Nanobody variants against a bacterial GatB/YqeY domain-containing protein

Target, a bacterial GatB/YqeY domain-containing protein: MTLVNNIQSTMQAAMKSGDSDRVRTLRTLLAKLKEKSIEKGDDLNDGEIIKVFQTAAKQRKESAEMYEKGGRNELAEAELNELAIIEEYLPNQMSKEALAEIVDSVINETGAESMQDMGKVMPEVMKRVAGQADGSTVQELVRTRLSG

Starting nanobody, numbered sequentially along the chain: QVQLVETGGGLVQPGGSLRLSCTASGFTFSTYRPRWVRQAPGKGLEWLSGISAKYGLTTYADSVKGRFTISRDNAKNTLYLQMNSLQPDDTAVYFCAASYRYIDSESGEFRSTNYWGQGTQVTVSS

In silico complex, binder last:
């Protein structure tokens, strides 16, 4: 069963159970997936679907942080509820040990020696982690490796 | 060897409280998505609560929202379920579970690994 079909089935079940937040969140994401599919001219693969969900998750996290800073905790909670739903469709984070192995491998393969080399290390590491490590976590680890 | 071991079950009076613990070993607990599930006598599995992998967000089934609280301590590799205001229909075997979802680097397919504990009995009776 494809990831899209799983999302659609989950939305249908949420409609039957009256989980309106889940229905609204998934409907929005499915609409975005349709938009991206039209732009591509073809069906999205799982990696492309996950990228859409990662962007949506990041947007909810950032909105929640802005609302918390502004003292609007009820709005922050709404964003976090949507975020929790979106995260159900994202891969888990890889261990720090697994991430470190990827980072060290890329640094060795690119010959990176210093912070000047961040731009050649980061894109390759982000490609290999495939959404299982967050860019800020990767950047911090790469920075630690290159600045020591 | 992967293990999830639940403790803290037992007999409690209606309105009482229990705290379940689930200790993980043999895998990197902090990267897994943990959850609690129960099975009442003669019934199927009922998901109760979970913690999201990236942002640590908690979710609850409507049947337990407001009464149960899930938490984790990654330093101790332990998941908890605080259960308050227990009623006879909360009687069940309670299972700890953990899942890891990933994209297989060769096939590009979304895959999952799931681990389960053996369960602990909770009985609510006067």
């Amino acid at each position: 069963m494809t990831l899209v079909n799983n999302i659609q089935s989950t939305m249908q079940a949420a409609m039957k159970s009256g989980d309106s937040d889940r229905v609204r969140t998934l409907r929005t994401l499915l609409a975005k997936l349709k938009e991206k599919s039209i732009e591509k001219g073809d069906d999205l693969n799982d990696g492309e679907i996950i990228k859409v969900f990662q962007t949506a998750a990041k947007q909810r996290k950032e909105s929640a942080e802005m609302y918390e800073k502004g003292g609007r905790n009820e709005l922050a909670e709404a964003e976090l509820n949507e975020l929790a739903i979106i995260e159900e469709y994202l891969p888990n984070q890889m261990s720090k040990e697994a991430l470190a192995e990827i980072v060290d491998s890329v640094i060795n393969e690119t010959g990176a020696e210093s912070m000047q080399d961040m731009g050649k290390v980061m894109p390759e590491v982000m490609k290999r982690v495939a959404g299982q490590a967050d860019g800020s976590t990767v950047q911090e680890l790469v920075r630690t490796r290159l600045s020591g | 060897q992967v293990q999830l071991v639940e403790t803290g079950g037992g007999l409690v009076q209606p309105g009482g409280s229990l705290r379940l613990s689930c200790t993980a070993s043999g895998f990197t607990f902090s990267t897994y998505r943990p959850r609690w599930v129960r099975q009442a006598p003669g019934k199927g599995l009922e998901w109760l609560s979970g913690i999201s992998a990236k942002y640590g967000l908690t979710t609850y089934a409507d049947s337990v929202k407001g009464r149960f609280t899930i938490s984790r301590d990654n330093a101790k590799n332990t998941l908890y379920l605080q259960m308050n205001s227990l009623q006879p229909d909360d009687t069940a075997v309670y299972f700890c579970a953990a899942s890891y979802r990933y994209i297989d680097s060769e096939s590009g397919e979304f895959r999952s690994t799931n681990y389960w504990g053996q369960g602990t009995q909770v009985t609510v009776s006067s």

All structures and binding effects described here were predicted by computation, and none was measured.

The first step tested Y100Q in the binder's CDR3, where Tyr100 lay against target Asn92 and hydrogen-bonded to target Gln132. In the prediction, the variant seemed to bind less strongly than the starting design, which remained the baseline. It could not be placed reliably on the target, but glutamine presumably lacked the broad surface that the ring had supplied.

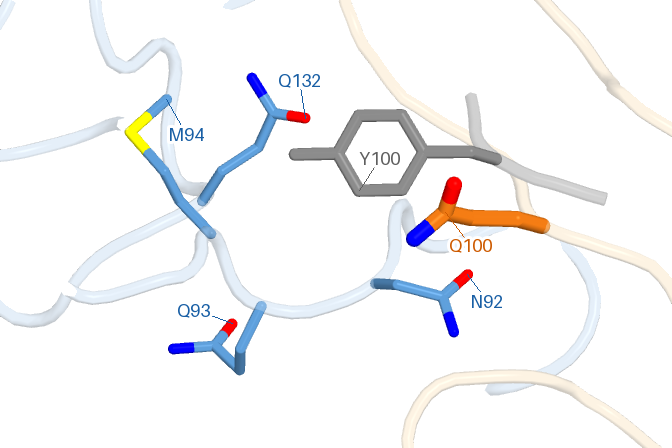
Y100Q, with the old side chain in gray, the new one in orange, and target Asn92, Gln93, Met94 and Gln132 in blue. Dashes in these pictures mark polar contacts in a single prediction; the discussion ignores those that don't recur across predictions.

K54R altered a CDR2 lysine that touched target Gln93 and bonded through its backbone to target Glu87. With this mutation, affinity was expected to hold steady, and lysine was kept. Arginine still reached Gln93, although the backbone bond disappeared, as did the contact of binder Ala53 with target Asn92. One long, basic side chain apparently served about as well as the other.

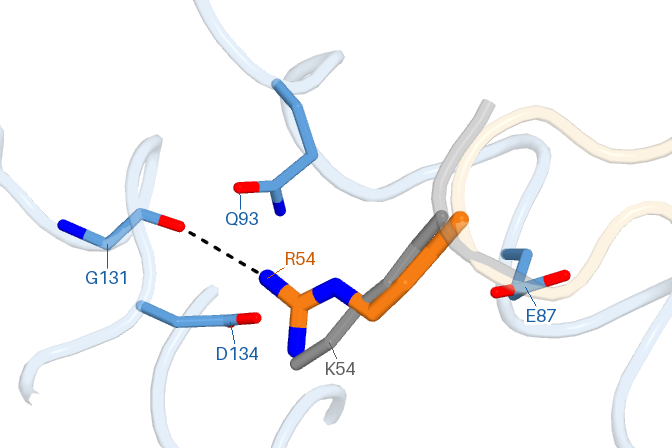
K54R beside target Glu87, Gln93, Gly131 and Asp134.

S52R replaced a small CDR2 residue that sat against target Glu87 and hydrogen-bonded to it. When the mutation was applied, predicted binding went down sharply, and the baseline stood. No dependable model of the complex emerged. Arginine might seem a natural partner for glutamate, but it was probably too long for a position already so close to the target.

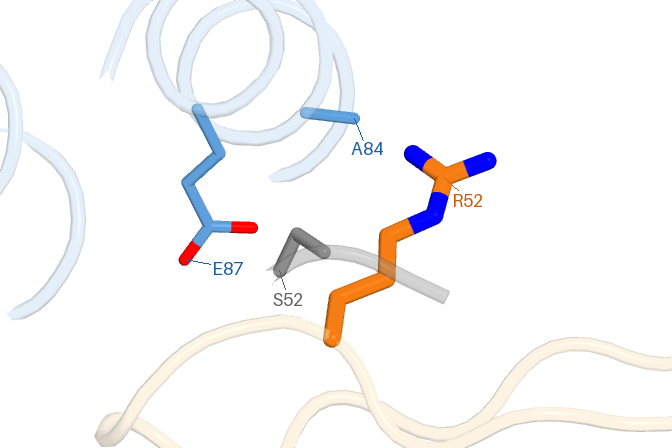
S52R with target Ala84 and Glu87.

S99G removed the side chain of a CDR3 serine whose backbone bonded to target Asn92. The computed result was essentially unaltered binding, and the mutation was not retained. Glycine only grazed Asn92, which suggested that neither the serine side chain nor that bond was critical.

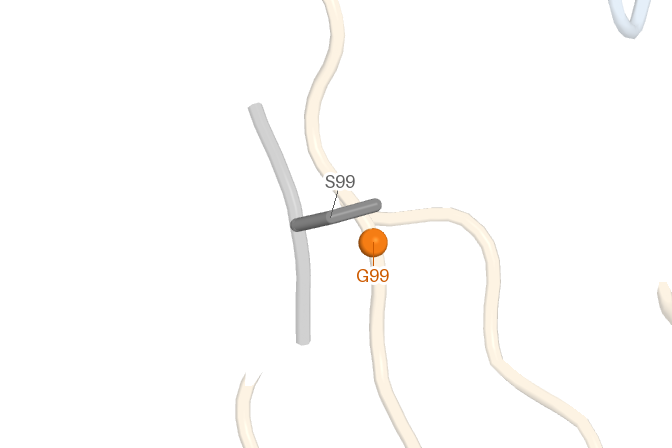
The S99G site in the binder.

Y55I changed a CDR2 tyrosine that rested on the target's helical residues Lys61, Leu83 and Glu87, with a backbone hydrogen bond to Glu87. As modelled, the variant appeared to bind far less strongly than the baseline and was set aside. Its position on the target was uncertain, but a short, branched side chain may have been unable to span the surface that the ring covered.

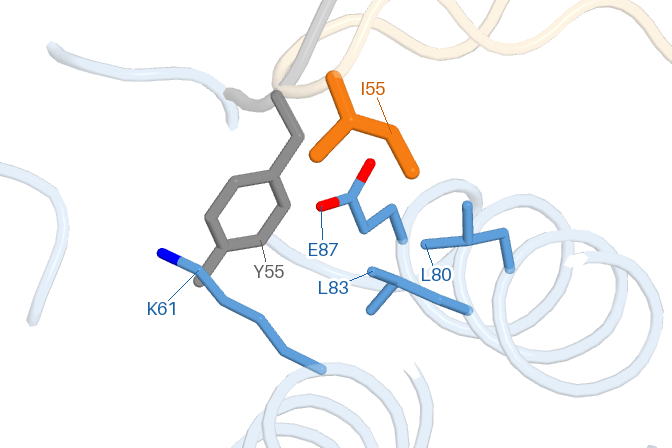
Y55I among target Lys61, Leu80, Leu83 and Glu87.

I103Y enlarged a CDR3 residue that touched target Ile50 and made a backbone hydrogen bond to target Gln132. For a binder carrying it, affinity was predicted to stay about level, so isoleucine remained. Tyrosine kept the backbone bond and traded Ile50 for target Asp46 and Ala130, hydrogen-bonding to the aspartate. Meanwhile binder Tyr100 lost its bond to Gln132, and binder Phe110 its contact with target Leu90. The gains and losses plausibly cancelled.

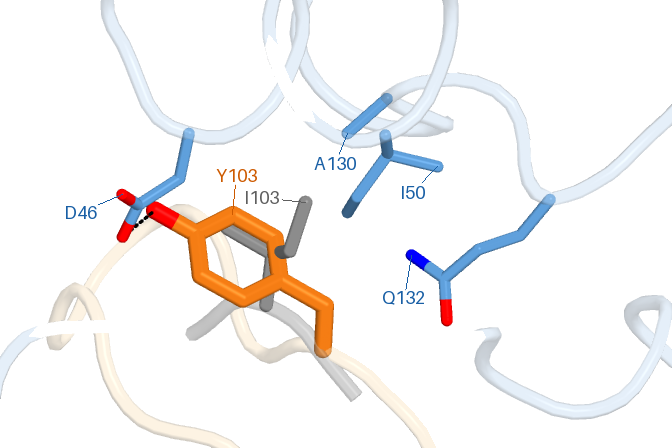
I103Y with target Asp46, Ile50, Ala130 and Gln132.

Y55H returned to the binder tyrosine lying across target Lys61, Leu83 and Glu87. On this substitution, predicted binding stayed roughly flat, and the baseline was unchanged. Histidine touched Lys61 and Glu87 and hydrogen-bonded to the latter, but missed Leu83. The backbone bonds from binder Lys54 and Ser99 to the target were lost, along with the contact of binder Thr31 with target Ser95. The contrast with isoleucine suggested that a flat ring with a polar group suited this site.

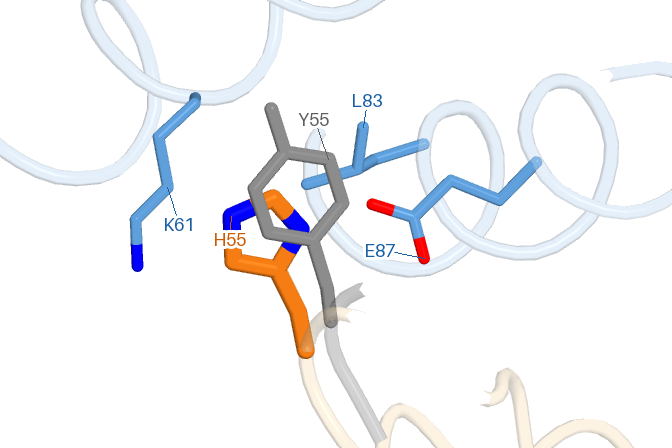
Y55H beside target Lys61, Leu83 and Glu87.

R33A shortened a CDR1 arginine that contacted target Asn92 and bonded to the backbone of target Glu87 and Leu90. The computation gave tighter binding, and the variant became the baseline. Alanine scarcely reached Asn92, but binder Arg101 now bonded to the backbone of those same residues, Glu87 and Leu90, and leaned on target Glu88. The two arginines may have been competing for one site, so that removing one eased crowding or charge repulsion.

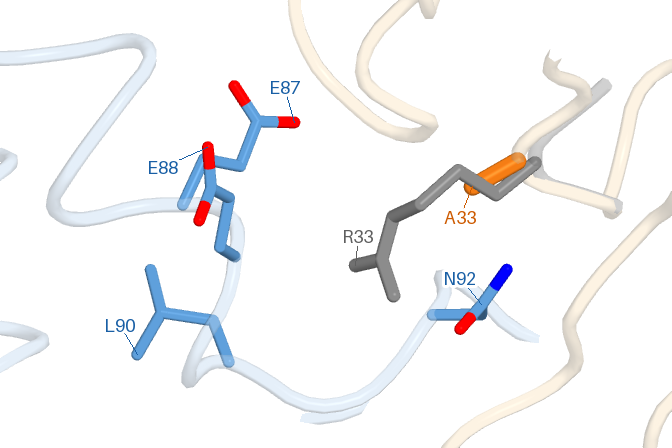
R33A with target Glu87, Glu88, Leu90 and Asn92.

S52T added a methyl group to the binder serine that touched and hydrogen-bonded to target Glu87. The variant seemed, by prediction, to bind more strongly than the baseline, which became R33A/S52T. Threonine preserved the interactions with Glu87 and also met target Ala84, although binder Ile103 lost a contact with target Pro91. Given the result with arginine, the site probably had room for a small nonpolar addition that left the hydroxyl in place.

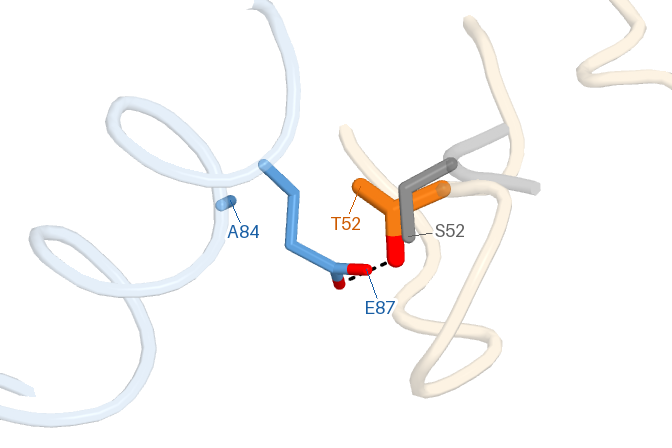
S52T beside target Ala84 and Glu87.

Y100T replaced the binder tyrosine that still lay on target Asn92 and bonded to target Gln132. With threonine there, affinity was expected to fall steeply, and the mutation was dropped. The model gave no trustworthy arrangement of the complex. Threonine has a hydroxyl too, but likely held it too near the backbone to stand in for tyrosine's, and it offered no ring.

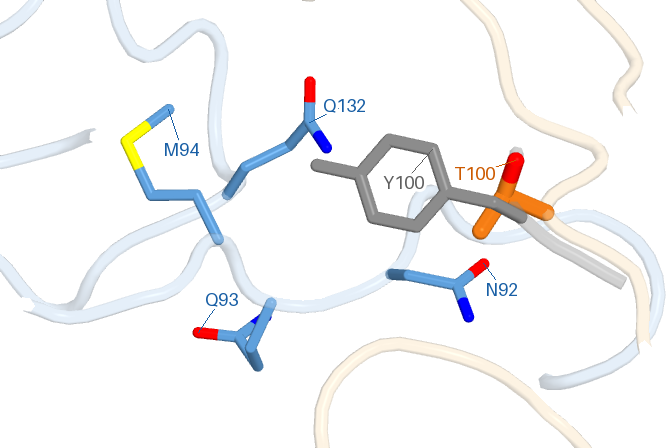
Y100T laid onto the baseline's pose, with target Asn92, Gln93, Met94 and Gln132.

I103L exchanged binder Ile103, then in contact with target Ile50 and Ala130, for its isomer. Once the exchange was made, computed binding went down greatly, so isoleucine stayed. The variant had no reliable placement, and the contacts did not explain why so modest a change was costly when tyrosine had been tolerated on an earlier baseline.

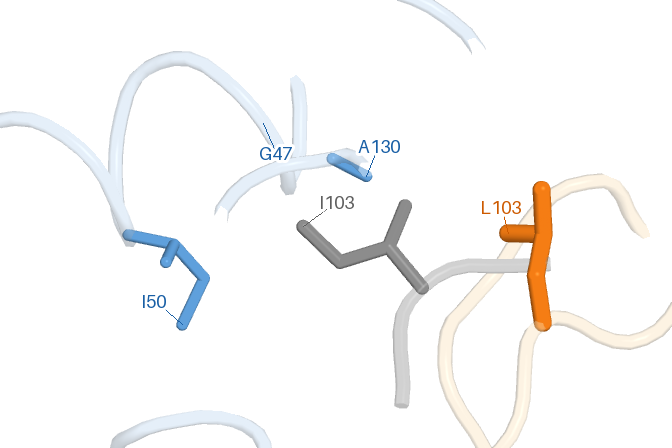
I103L superimposed on the baseline's pose, with target Gly47, Ile50 and Ala130.

Y102E put an acid in place of a CDR3 tyrosine that only brushed target Pro91 and Gln132. The calculation returned much the same binding, and the baseline was kept. Glutamate was just as marginal a contact. Binder Tyr100 gained packing against target Gln93 and a bond to its backbone, while binder Phe110 lost its interactions with target Asp46. Position 102 probably lay too far toward the rim for its side chain to matter much.

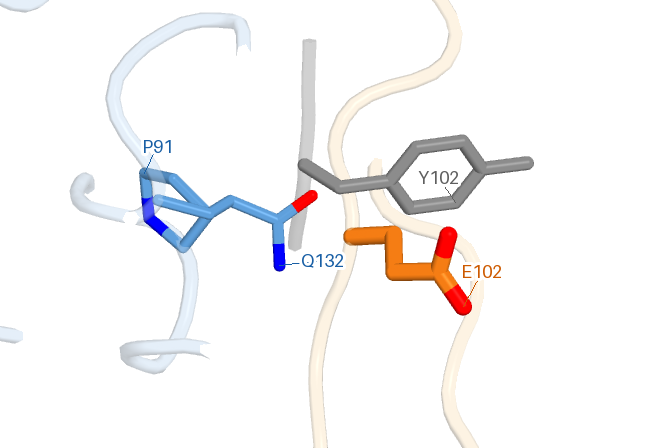
Y102E near target Pro91 and Gln132.

Y55K placed a flexible, basic side chain where the binder's ring covered target Lys61, Leu83 and Glu87. This variant appeared in the prediction to bind far more weakly than the baseline and was discarded. No convincing bound geometry was found. Loss of the ring was a likely cause, perhaps compounded by repulsion from target Lys61.

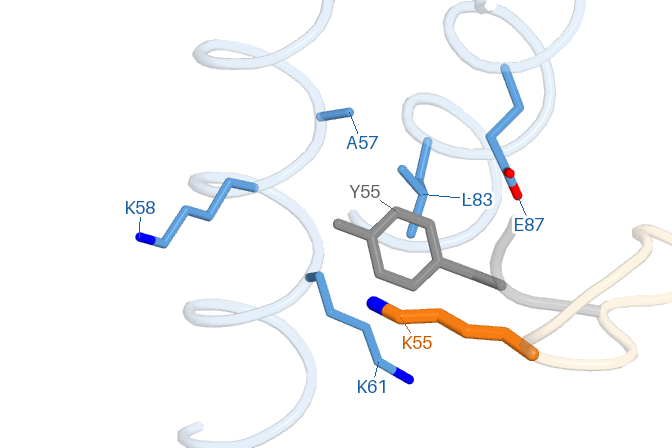
Y55K overlaid on the baseline's pose, with target Lys58, Lys61, Leu83 and Glu87.

L57Y altered a CDR2 leucine seated on the target's helical residues Leu83 and Ala84. In a binder bearing this mutation, affinity was predicted to drop substantially, and leucine was retained. Tyrosine met target Leu80 instead, and binder Lys54 lost its backbone bond to target Glu87, though binder Ile103 regained target Pro91. The ring was probably too bulky for the leucine's seat and disturbed the neighboring part of the loop.

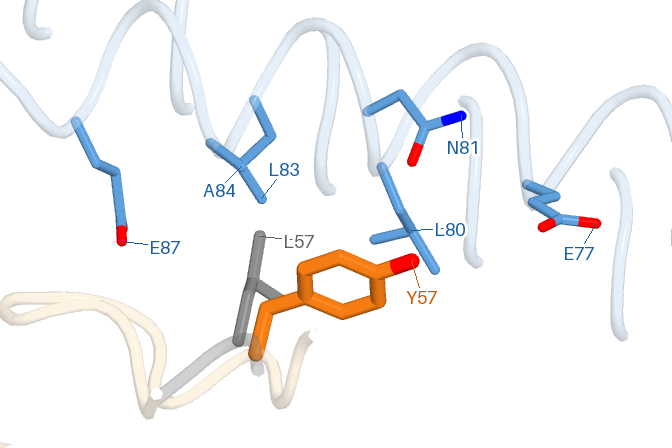
L57Y with target Leu80, Leu83, Ala84 and Glu87.

Y55I was then tried on the R33A/S52T baseline, where binder Tyr55 had the same contacts with target Lys61, Leu83 and Glu87. With the mutation applied, modelled binding again went down sharply, and tyrosine stayed. The variant once more lacked a credible placement. The repeated result suggested that the preference for a ring did not depend on the intervening mutations.

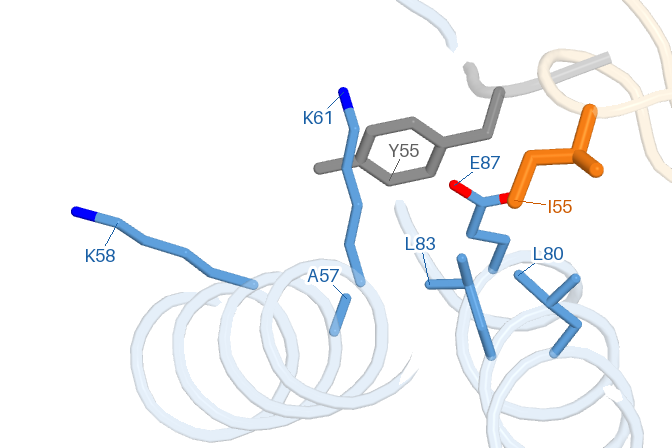
Y55I with target Ala57, Lys58, Lys61, Leu80, Leu83 and Glu87.

L57I moved the branch point of the binder leucine resting on target Leu83 and Ala84. Tighter binding was computed, and the baseline became R33A/S52T/L57I. Isoleucine held both contacts and added target Leu80, while binder Ala53 parted from target Asn92 and binder Phe110 from target Asp46. Unlike tyrosine, it reached Leu80 without leaving the original patch, which likely made for a better hydrophobic fit along the helix.

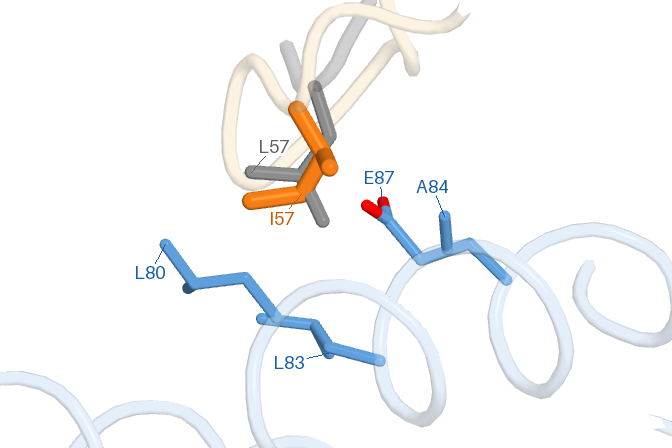
L57I beside target Leu80, Leu83, Ala84 and Glu87.

Y100E replaced a binder ring that by now touched target Asn92 and Gln93 and hydrogen-bonded to target Gln132 and the Gln93 backbone. The variant seemed in the model to bind far less strongly than the baseline and was not adopted. Glutamate hardly reached Asn92, and the binder shifted on the target. As with glutamine and threonine, polarity alone apparently could not replace the tyrosine's shape and reach.

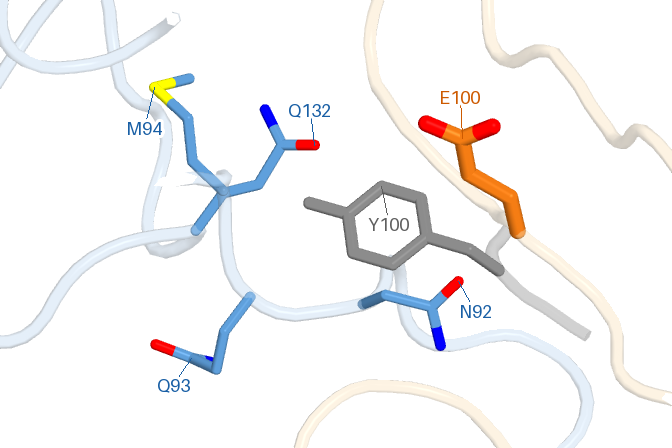
Y100E with target Asn92, Gln93, Met94 and Gln132.

R101N shortened a CDR3 arginine that, in this baseline, engaged the target only through hydrogen bonds from its own backbone to Asn92. With asparagine in the binder, affinity was expected to rise, and the mutation was kept. Asn101 preserved those bonds, added others to the backbone of target Glu88 and Leu90, and lay against target Pro91. Binder Ile103 also met Pro91, and binder Phe110 recovered its packing and backbone bond with target Asp46. A short, neutral amide probably matched this exposed stretch of backbone better than a long, mobile cation.

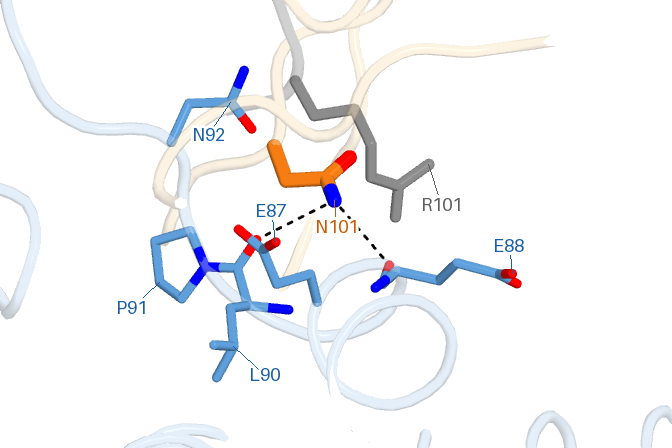
R101N among target Glu87, Glu88, Leu90, Pro91 and Asn92.

The best design overall was R33A/S52T/L57I/R101N. It was predicted to bind far more strongly than the starting nanobody, and its interface was modelled with confidence.

Final sequence: QVQLVETGGGLVQPGGSLRLSCTASGFTFSTYAPRWVRQAPGKGLEWLSGITAKYGITTYADSVKGRFTISRDNAKNTLYLQMNSLQPDDTAVYFCAASYNYIDSESGEFRSTNYWGQGTQVTVSS

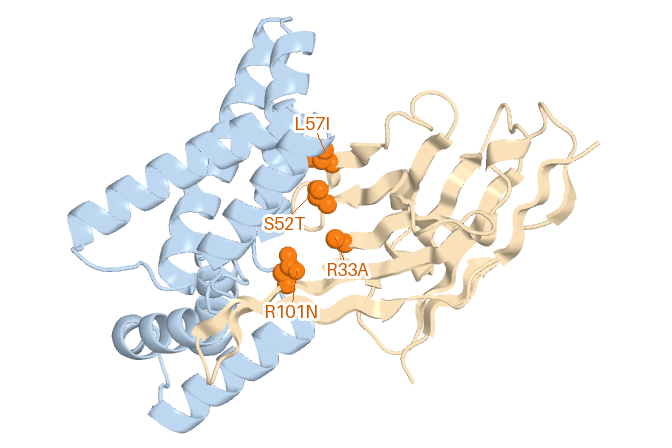
The whole final complex, with the target in pale blue, the binder in pale orange and the side chains that differ from the start as orange spheres.

Taken together, the predictions favored a binder that gripped both the target's helical surface around Leu80 to Glu87 and the loop that follows it. Against the helical surface, they favored a small hydroxyl-bearing residue at binder position 52, best of all threonine, a ring such as tyrosine or histidine at 55, and a compact aliphatic residue at 57, best of all isoleucine. Binder Lys54 added a backbone bond to target Glu87 and, in the final model, a salt bridge to target Asp134.

Along the target loop from Leu90 to Ser95, the predictions favored tyrosine at binder position 100, asparagine at 101 to bond with the target backbone, and alanine over arginine at 33. Binder Ile103 and Phe110 covered the nonpolar surface around target Ile50 and Pro91, and binder Thr28 and Thr31 met target Ser95, although the phenylalanine and these threonines were never varied. Binder positions 54, 99 and 102 tolerated the substitutions tried. The changes to avoid, by these predictions, were bulky residues at 52 or 57, loss of the ring at 55 or 100, and leucine at 103.